# Redesigning a Minibinder against a MarR Family Transcriptional Regulator

The target is a MarR family transcriptional regulator from the Rhizobium/Agrobacterium group.

Target sequence: MHRNPNDPKAVFGGAIVVFARRWRMFIDEKLAESGLTDASWTPLIYLHRLGDGLLQKELAAASGLDESSLVRLIDILSQRGLLERRIDPDDRRARRLYLTDDGRQTAAAIRLQLVALENELLADFSDGDVAAVLGICEGVEAKIEKAKSEIKARG

Starting binder, 87 residues: PSLETKLNILRILKEGAKSAAKLAEQNDPEVKDLLKDLVAKMPGIDVSEYDLNDLDDYKKFIEDIIKQLEKEIAEYIPKVELAKLLQ

A model of the two together, with the target as the first chain:
Amino acid sequence: MHRNPNDPKAVFGGAIVVFARRWRMFIDEKLAESGLTDASWTPLIYLHRLGDGLLQKELAAASGLDESSLVRLIDILSQRGLLERRIDPDDRRARRLYLTDDGRQTAAAIRLQLVALENELLADFSDGDVAAVLGICEGVEAKIEKAKSEIKARG
Amino acid sequence: PSLETKLNILRILKEGAKSAAKLAEQNDPEVKDLLKDLVAKMPGIDVSEYDLNDLDDYKKFIEDIIKQLEKEIAEYIPKVELAKLLQ
Repeated sequence: MHRNPNDPKAVFGGAIVVFARRWRMFIDEKLAESGLTDASWTPLIYLHRLGDGLLQKELAAASGLDESSLVRLIDILSQRGLLERRIDPDDRRARRLYLTDDGRQTAAAIRLQLVALENELLADFSDGDVAAVLGICEGVEAKIEKAKSEIKARG
Repeated sequence: PSLETKLNILRILKEGAKSAAKLAEQNDPEVKDLLKDLVAKMPGIDVSEYDLNDLDDYKKFIEDIIKQLEKEIAEYIPKVELAKLLQ
């Protein structure tokens, strides 16, 4: 990499990758201090956010987890009484996922801790500063998606 | 909720209680909804007894959730078992 390190656009990609890793590692460390494993909370949070009754594949897609990893986490959460699988009454081969009362309470508490941690990390920055960063990320993502669509259209 | 779930929730809230109080000052509707979800099945906490639009009452609500969980956990943990859980 021979680009100018003082040019913000030259360092953006590498900096975002490192930042995202450090952000996630810090969150996982803090949740582990509270007695939760970093691996087991993700399906719980997404199911709480998106609502009961999701198919396992829908939860995998939403959370970015591969299906085999999600199966293991669902088993752990089910054994702990935090979620359960129910047979879809309209398709007996399908399983839908539901939070238990304990799972809902746990998910709410985890989300509160996540919001508190994020607010501490961002405390010294204005809403305008944070919104500008988000705007750049959203704009770059849109360009990436357009590029992917043009590749598929050529094939 | 199970004893393990109560312990996990208590750990989360005690770490976040200082931060949750700061979040209460922000008067965030999402945080209020999350706290209501948290207490929906806690018979010792009645949300209707609090004015969550009053900052002091909102902070008291969060503190009372913590105290209620501590009280419930204290009914089930022998001294020996508590020492193991705090390691």

Structures and outcomes here are all computed, not measured: they are likely, but unverified, predictions from a structural model.

## E15A/D28N/K41Y

The first round makes three replacements in the starting design. E15, on the binder's first helix, sits close to the target's E33, a like charge. D28, in a loop, has no lasting contact with the target. K41, in a later loop, lies against the target's D101.

The triple replacement is predicted to bind much more tightly and becomes the parent. A15 only grazes S34, while Y41 hydrogen-bonds to D101 and also rests on Q105. Elsewhere, binder S2 gains a hydrogen bond to D102 and D37 now meets R104. Relief of the E15–E33 repulsion probably helps, but the three changes can't be separated.

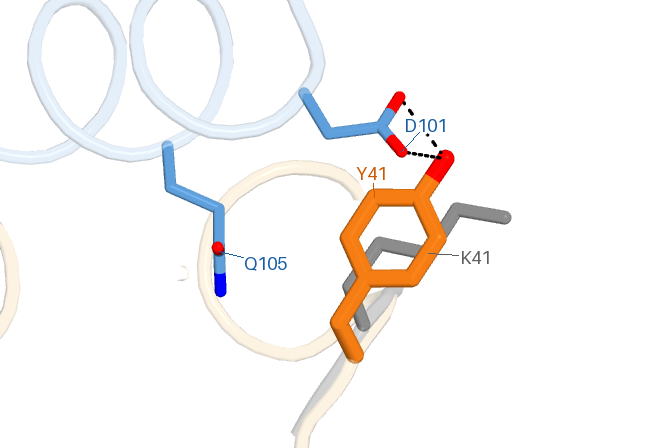
Close-up of K41Y, with the old side chain in gray, the new one in orange and target residues D101 and Q105 in blue. In every panel, a dashed line is a polar contact in that particular model; the text counts only contacts that most of the models share.

## A15Y

This round puts a large aromatic residue at position 15, where the parent's small alanine lightly touches the target's S34.

It is predicted to bind much worse, so the parent stays. Y15 makes only slight contact with Q113, and binder residues I9, I12 and D37 lose their contacts with T106, S34 and R104. Tyrosine is probably too big for this spot.

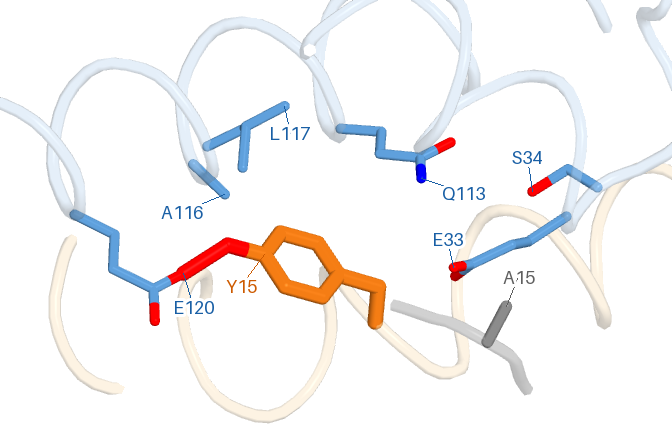
A15Y, drawn with target residues E33, S34, Q113, A116, L117 and E120.

## I12F/E30A/L35F

I12, on the first helix, nestles among the target's S34, L36, A109 and Q113. On the second helix, E30 forms a salt bridge with R111, and L35 lies against L112.

The combination comes out behind in the prediction, and the parent is kept. F12 keeps Q113 and reaches L112 but loses the other three neighbors, A30 touches nothing steadily, and F35 still meets L112. Losing the E30–R111 charge pair is a likely cost, though the round doesn't isolate it.

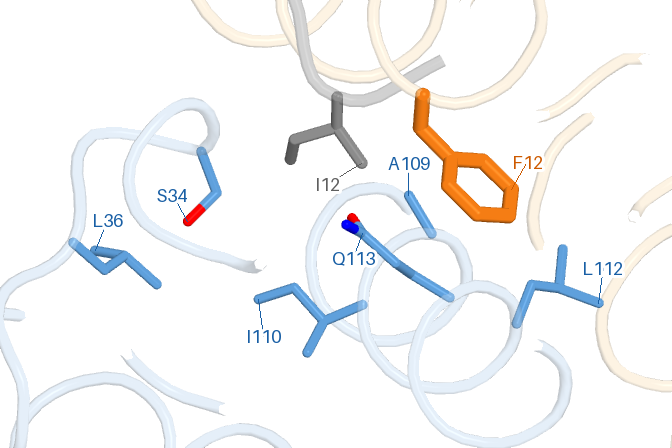
I12F, drawn with target residues S34, L36, A109, I110, L112 and Q113.

## V31W

V31, on the second helix, makes light contact with the target's L112 and V115. Here tryptophan replaces it, alone.

The change is predicted to bind more weakly, and the parent is unchanged. W31 keeps a light touch on L112 but loses V115. The larger ring system gains no new contact, which suggests that there is little room for it here.

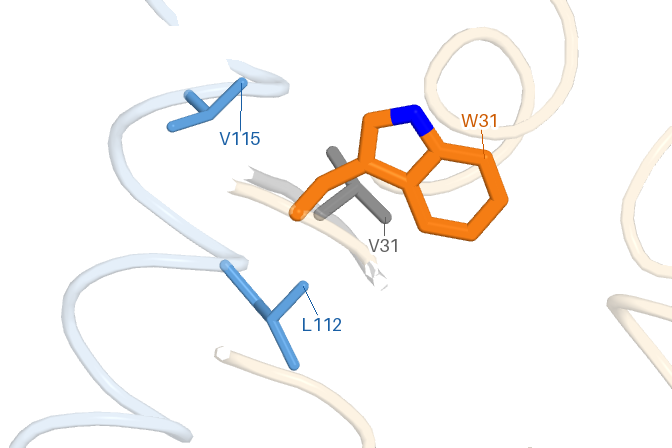
V31W, drawn with target residues L112 and V115.

## P1Y/L35F/L38F

P1, at the start of the chain, lightly touches the target's D102 and Q105. L35 lies on L112. L38, further along the same helix, contacts A109 through its side chain, while its backbone hydrogen-bonds to Q105.

Together the three are predicted to bind much worse, and the parent stands. Y1 shifts to a slight contact with T106, F35 holds L112, and F38 moves to A108 without the backbone bond to Q105. Binder residues S2 and T5 also lose their hydrogen bonds to D102. The added aromatic bulk may disturb this end of the interface, but no single replacement can be blamed.

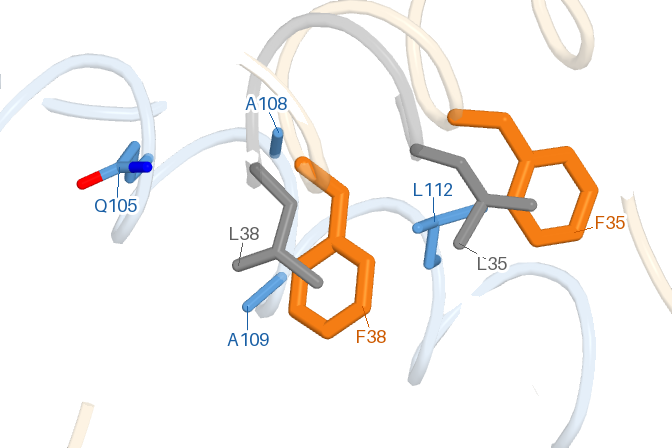
L38F and L35F, drawn with target residues Q105, A108, A109 and L112.

## Q26D/L34V/Y41L

Q26, near the end of the first helix, hydrogen-bonds to the target's N119. L34, on the second helix, sits against R111 and L112. Y41 bonds to D101 and covers Q105.

This set is predicted to bind worse, leaving the parent in place. D26 has no steady partner, V34 keeps its neighbors and adds A108, and L41 retains Q105 but not D101. Leucine cannot hydrogen-bond through its side chain, a plausible part of the loss.

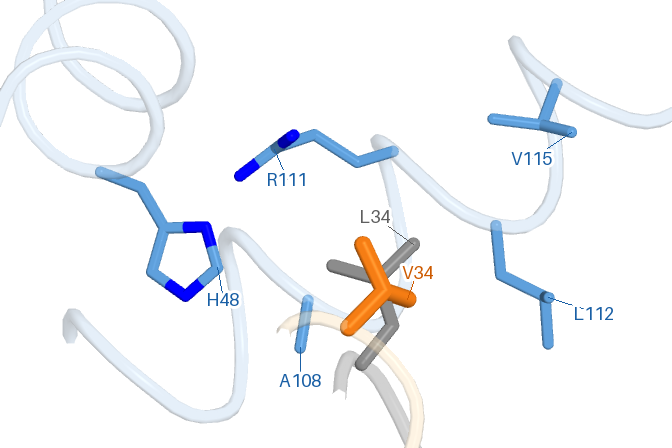
L34V, drawn with target residues H48, A108, R111, L112 and V115.

## L34Q

Now position 34 is tested alone: glutamine replaces the leucine that rests on the target's R111 and L112.

The design falls far behind in the prediction, and the parent remains. Q34 still reaches R111 and L112, and even A108, so the contact list doesn't explain the drop. A likely reason is polarity, since an amide suits greasy neighbors such as L112 less well than leucine does.

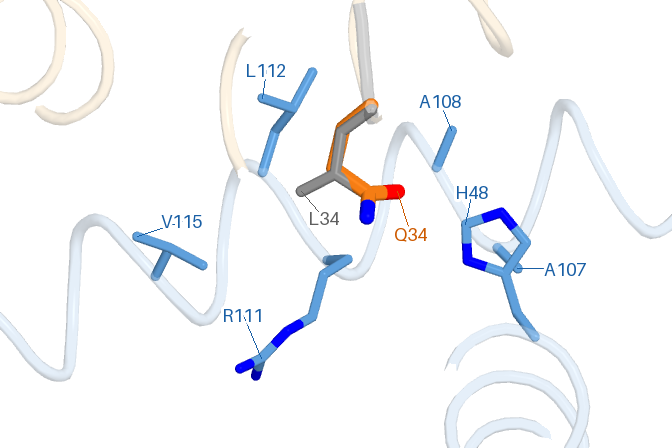
L34Q, drawn with target residues H48, A107, A108, R111, L112 and V115.

## L35I

L35 lies against the target's L112. Isoleucine, equally greasy and similar in size, takes its place.

The prediction is essentially level with the parent, which is retained. I35 keeps L112, and binder K22 picks up contact with E120. The likeness of the two side chains probably accounts for the small effect.

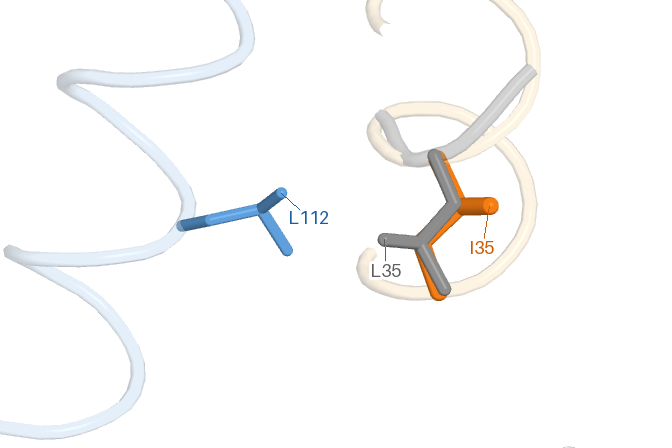
L35I, drawn with target residue L112.

## I12Q/Q26L/L34E

I12 touches the target's S34, L36, A109 and Q113; Q26 hydrogen-bonds to N119; L34 covers R111 and L112. Two greasy residues become polar or charged, and one polar residue becomes greasy.

The triple is predicted to bind far more weakly, and the parent holds. The model settles on no reliable placement, so new contacts can't be read. Swapping greasy side chains for polar ones at 12 and 34 probably weakens the core of the interface.

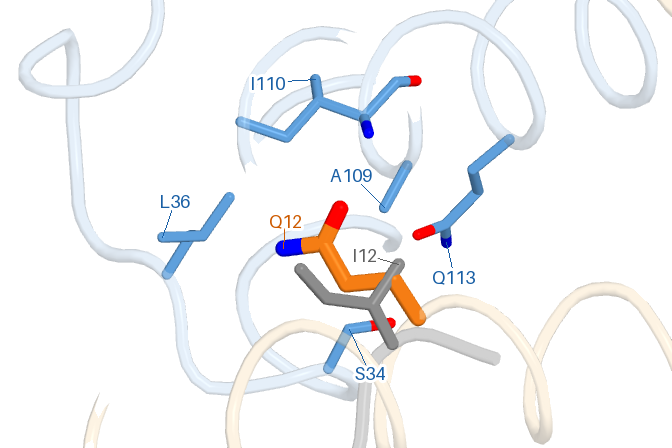
I12Q, drawn with target residues S34, L36, A109, I110 and Q113.

## R11K

R11, on the first helix, makes slight contact with the target's S34. Lysine preserves its positive charge.

There is no meaningful predicted difference, and the parent is kept. K11 has the same slight contact with S34, as might be expected from a conservative change at a lightly used position.

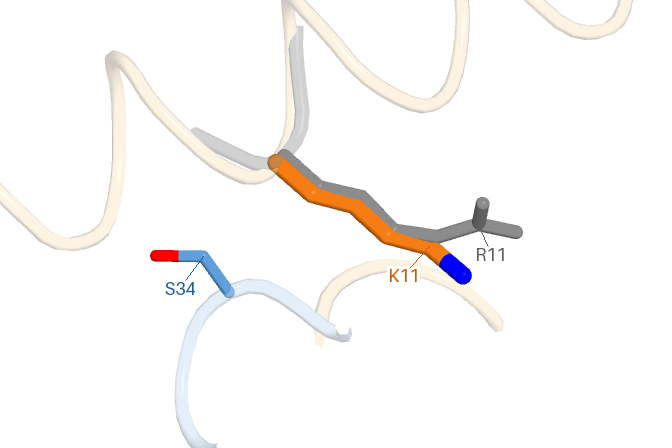
R11K, drawn with target residue S34.

## A20K/L23F/D37N

A20 lightly touches the target's A116, and L23, also on the first helix, covers V115 and A116. D37, on the second helix, hydrogen-bonds to H48 and meets R104.

This round is predicted to bind worse, and the parent stays. K20 lightly touches E120, F23 loses steady contact, and N37 has only faint contacts with H48, Q105 and A108. Asparagine lacks the negative charge that suits R104, a probable contributor among three changes.

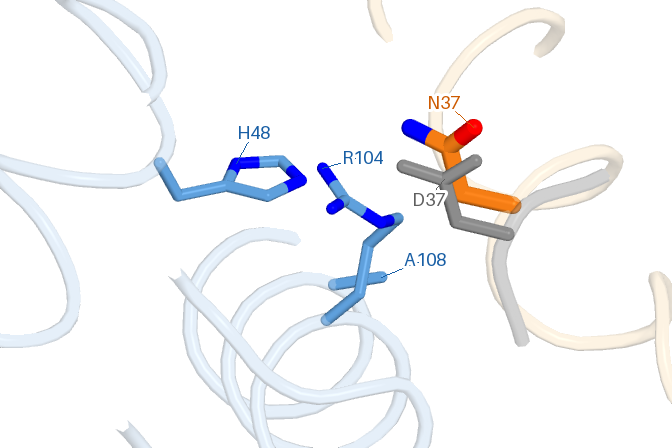
D37N, drawn with target residues H48, R104 and A108.

## K6R

K6, on the first helix, has no steady target contact in the parent. Arginine replaces it, again keeping the positive charge.

The variant comes out ahead in the prediction and becomes the new parent. R6 forms a salt bridge with the target's D102. Binder S2 and T5 give up their hydrogen bonds to D102, while T5 now meets R80 and I9 meets L82 and D102. The new charge pair likely outweighs those lost bonds.

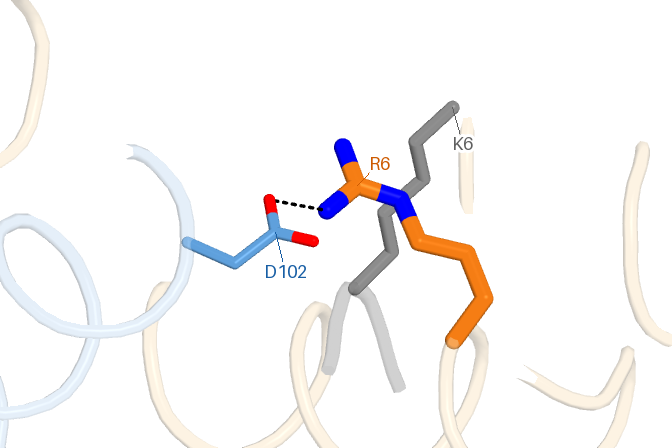
K6R, with the old binder laid onto the new pose and target residue D102 drawn.

## R11N/L13F/L38Y

R11 slightly touches the target's S34, L13 lies on Q105, and L38 covers A109 while its backbone bonds to Q105.

The combination is predicted to bind much worse, so the K6R parent stands. N11 has no steady contact, F13 adds T106 to Q105, and Y38 keeps the backbone bond but loses A109. Binder I9 also loses D102. The larger rings at 13 and 38 may fit poorly, though their effects can't be separated.

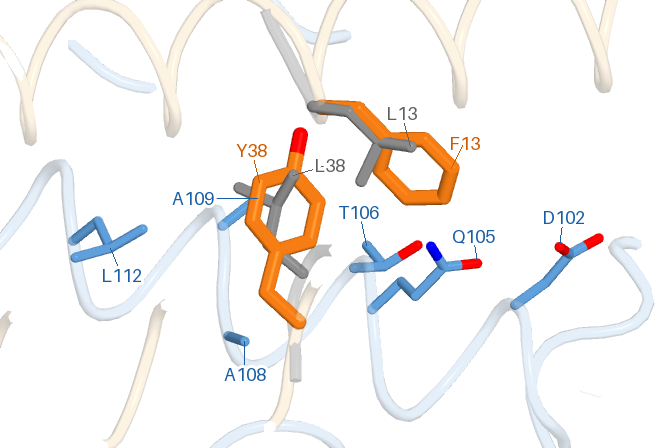
L38Y and L13F, drawn with target residues D102, Q105, T106, A108, A109 and L112.

## N8Y/A15N/Y41H

N8's side chain hydrogen-bonds to the backbone of the target's G35. A15 now rests on Q113, and Y41 bonds to D101 while covering Q105.

The set falls far behind in the prediction, and the parent is retained. Y8 gains many neighbors, including S34, L36, A109 and I110, plus a hydrogen bond to Q113. Yet N15 has no steady contact, H41 keeps only D101, and the whole binder shifts, losing T5 and I9 contacts with R80, L82 and D102. The bulk of Y8 may drive that shift.

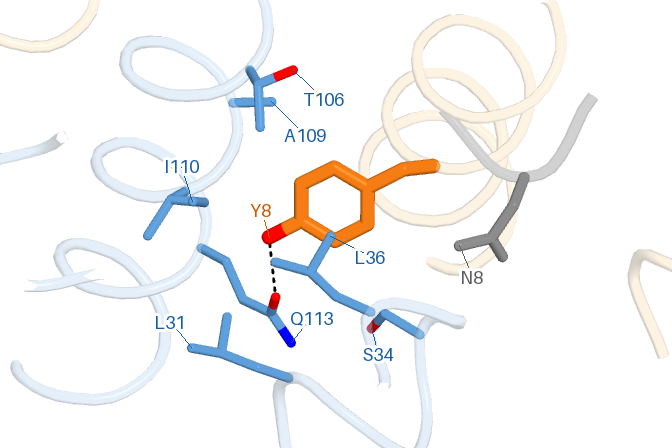
N8Y, with the old binder laid onto the new pose and target residues L31, S34, L36, T106, A109, I110 and Q113 drawn.

## I12L/L13V/L34E

I12 touches the target's L36 and T106, L13 lies on Q105, and L34 covers A108, R111 and L112.

Together these are predicted to bind more weakly, and the parent remains. L12 meets S34, L36 and I110; V13 adds A109; and E34 keeps its neighbors while hydrogen-bonding to H48. I9 loses D102 and D37 loses R104. A charged side chain beside L112 is a likely penalty, even with R111 nearby.

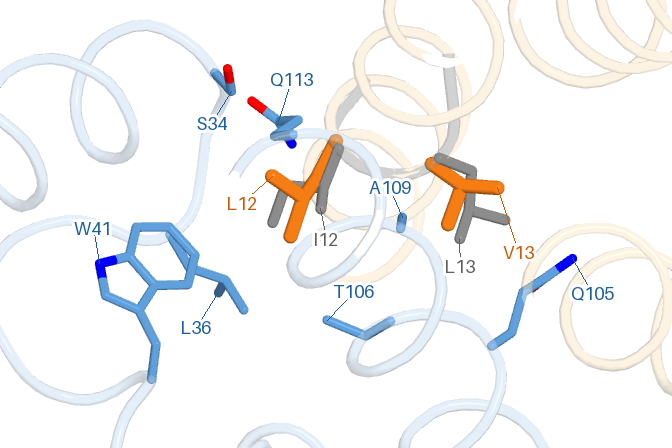
I12L and L13V, drawn with target residues S34, L36, W41, Q105, T106, A109 and Q113.

## The final design

The overall best is the K6R parent, which carries K6R/E15A/D28N/K41Y and is predicted to bind far better than the starting design.

Final sequence: PSLETRLNILRILKAGAKSAAKLAEQNNPEVKDLLKDLVAYMPGIDVSEYDLNDLDDYKKFIEDIIKQLEKEIAEYIPKVELAKLLQ

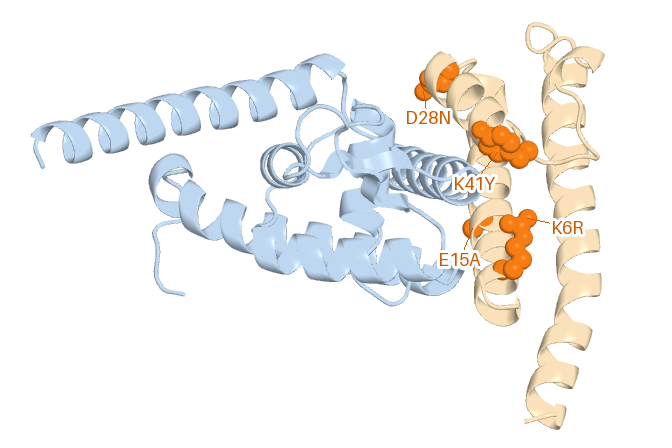
The whole complex, with the target in pale blue, the binder in pale orange and the side chains that differ from the start as orange spheres.

## What this target wants from a binder

The predictions favor a greasy core flanked by matched charges. Position 34 should stay leucine: glutamine alone costs a great deal, and valine and glutamate appear only in losing combinations. Position 35, against L112, accepts leucine or isoleucine; phenylalanine there is untested alone. Position 31 favors valine over tryptophan. I12, L13, L23 and L38 also contact the target, and every round that changes them loses, but always alongside other changes.

Around that core, an arginine at position 6 to meet D102 is the best-supported gain. Keeping E30 opposite R111 and D37 near H48 and R104 is sensible, though less certain, as is keeping Y41 by D101 and Q105. Position 15 favors small alanine over tyrosine, and a negative charge near E33 is best avoided. Position 11 tolerates either arginine or lysine.

The main things to avoid are polar groups at position 34 and bulky aromatics where space looks tight, as at 15 and 31. N8Y adds a warning, tempered by its companion changes: more contacts don't guarantee a better prediction if the whole binder moves.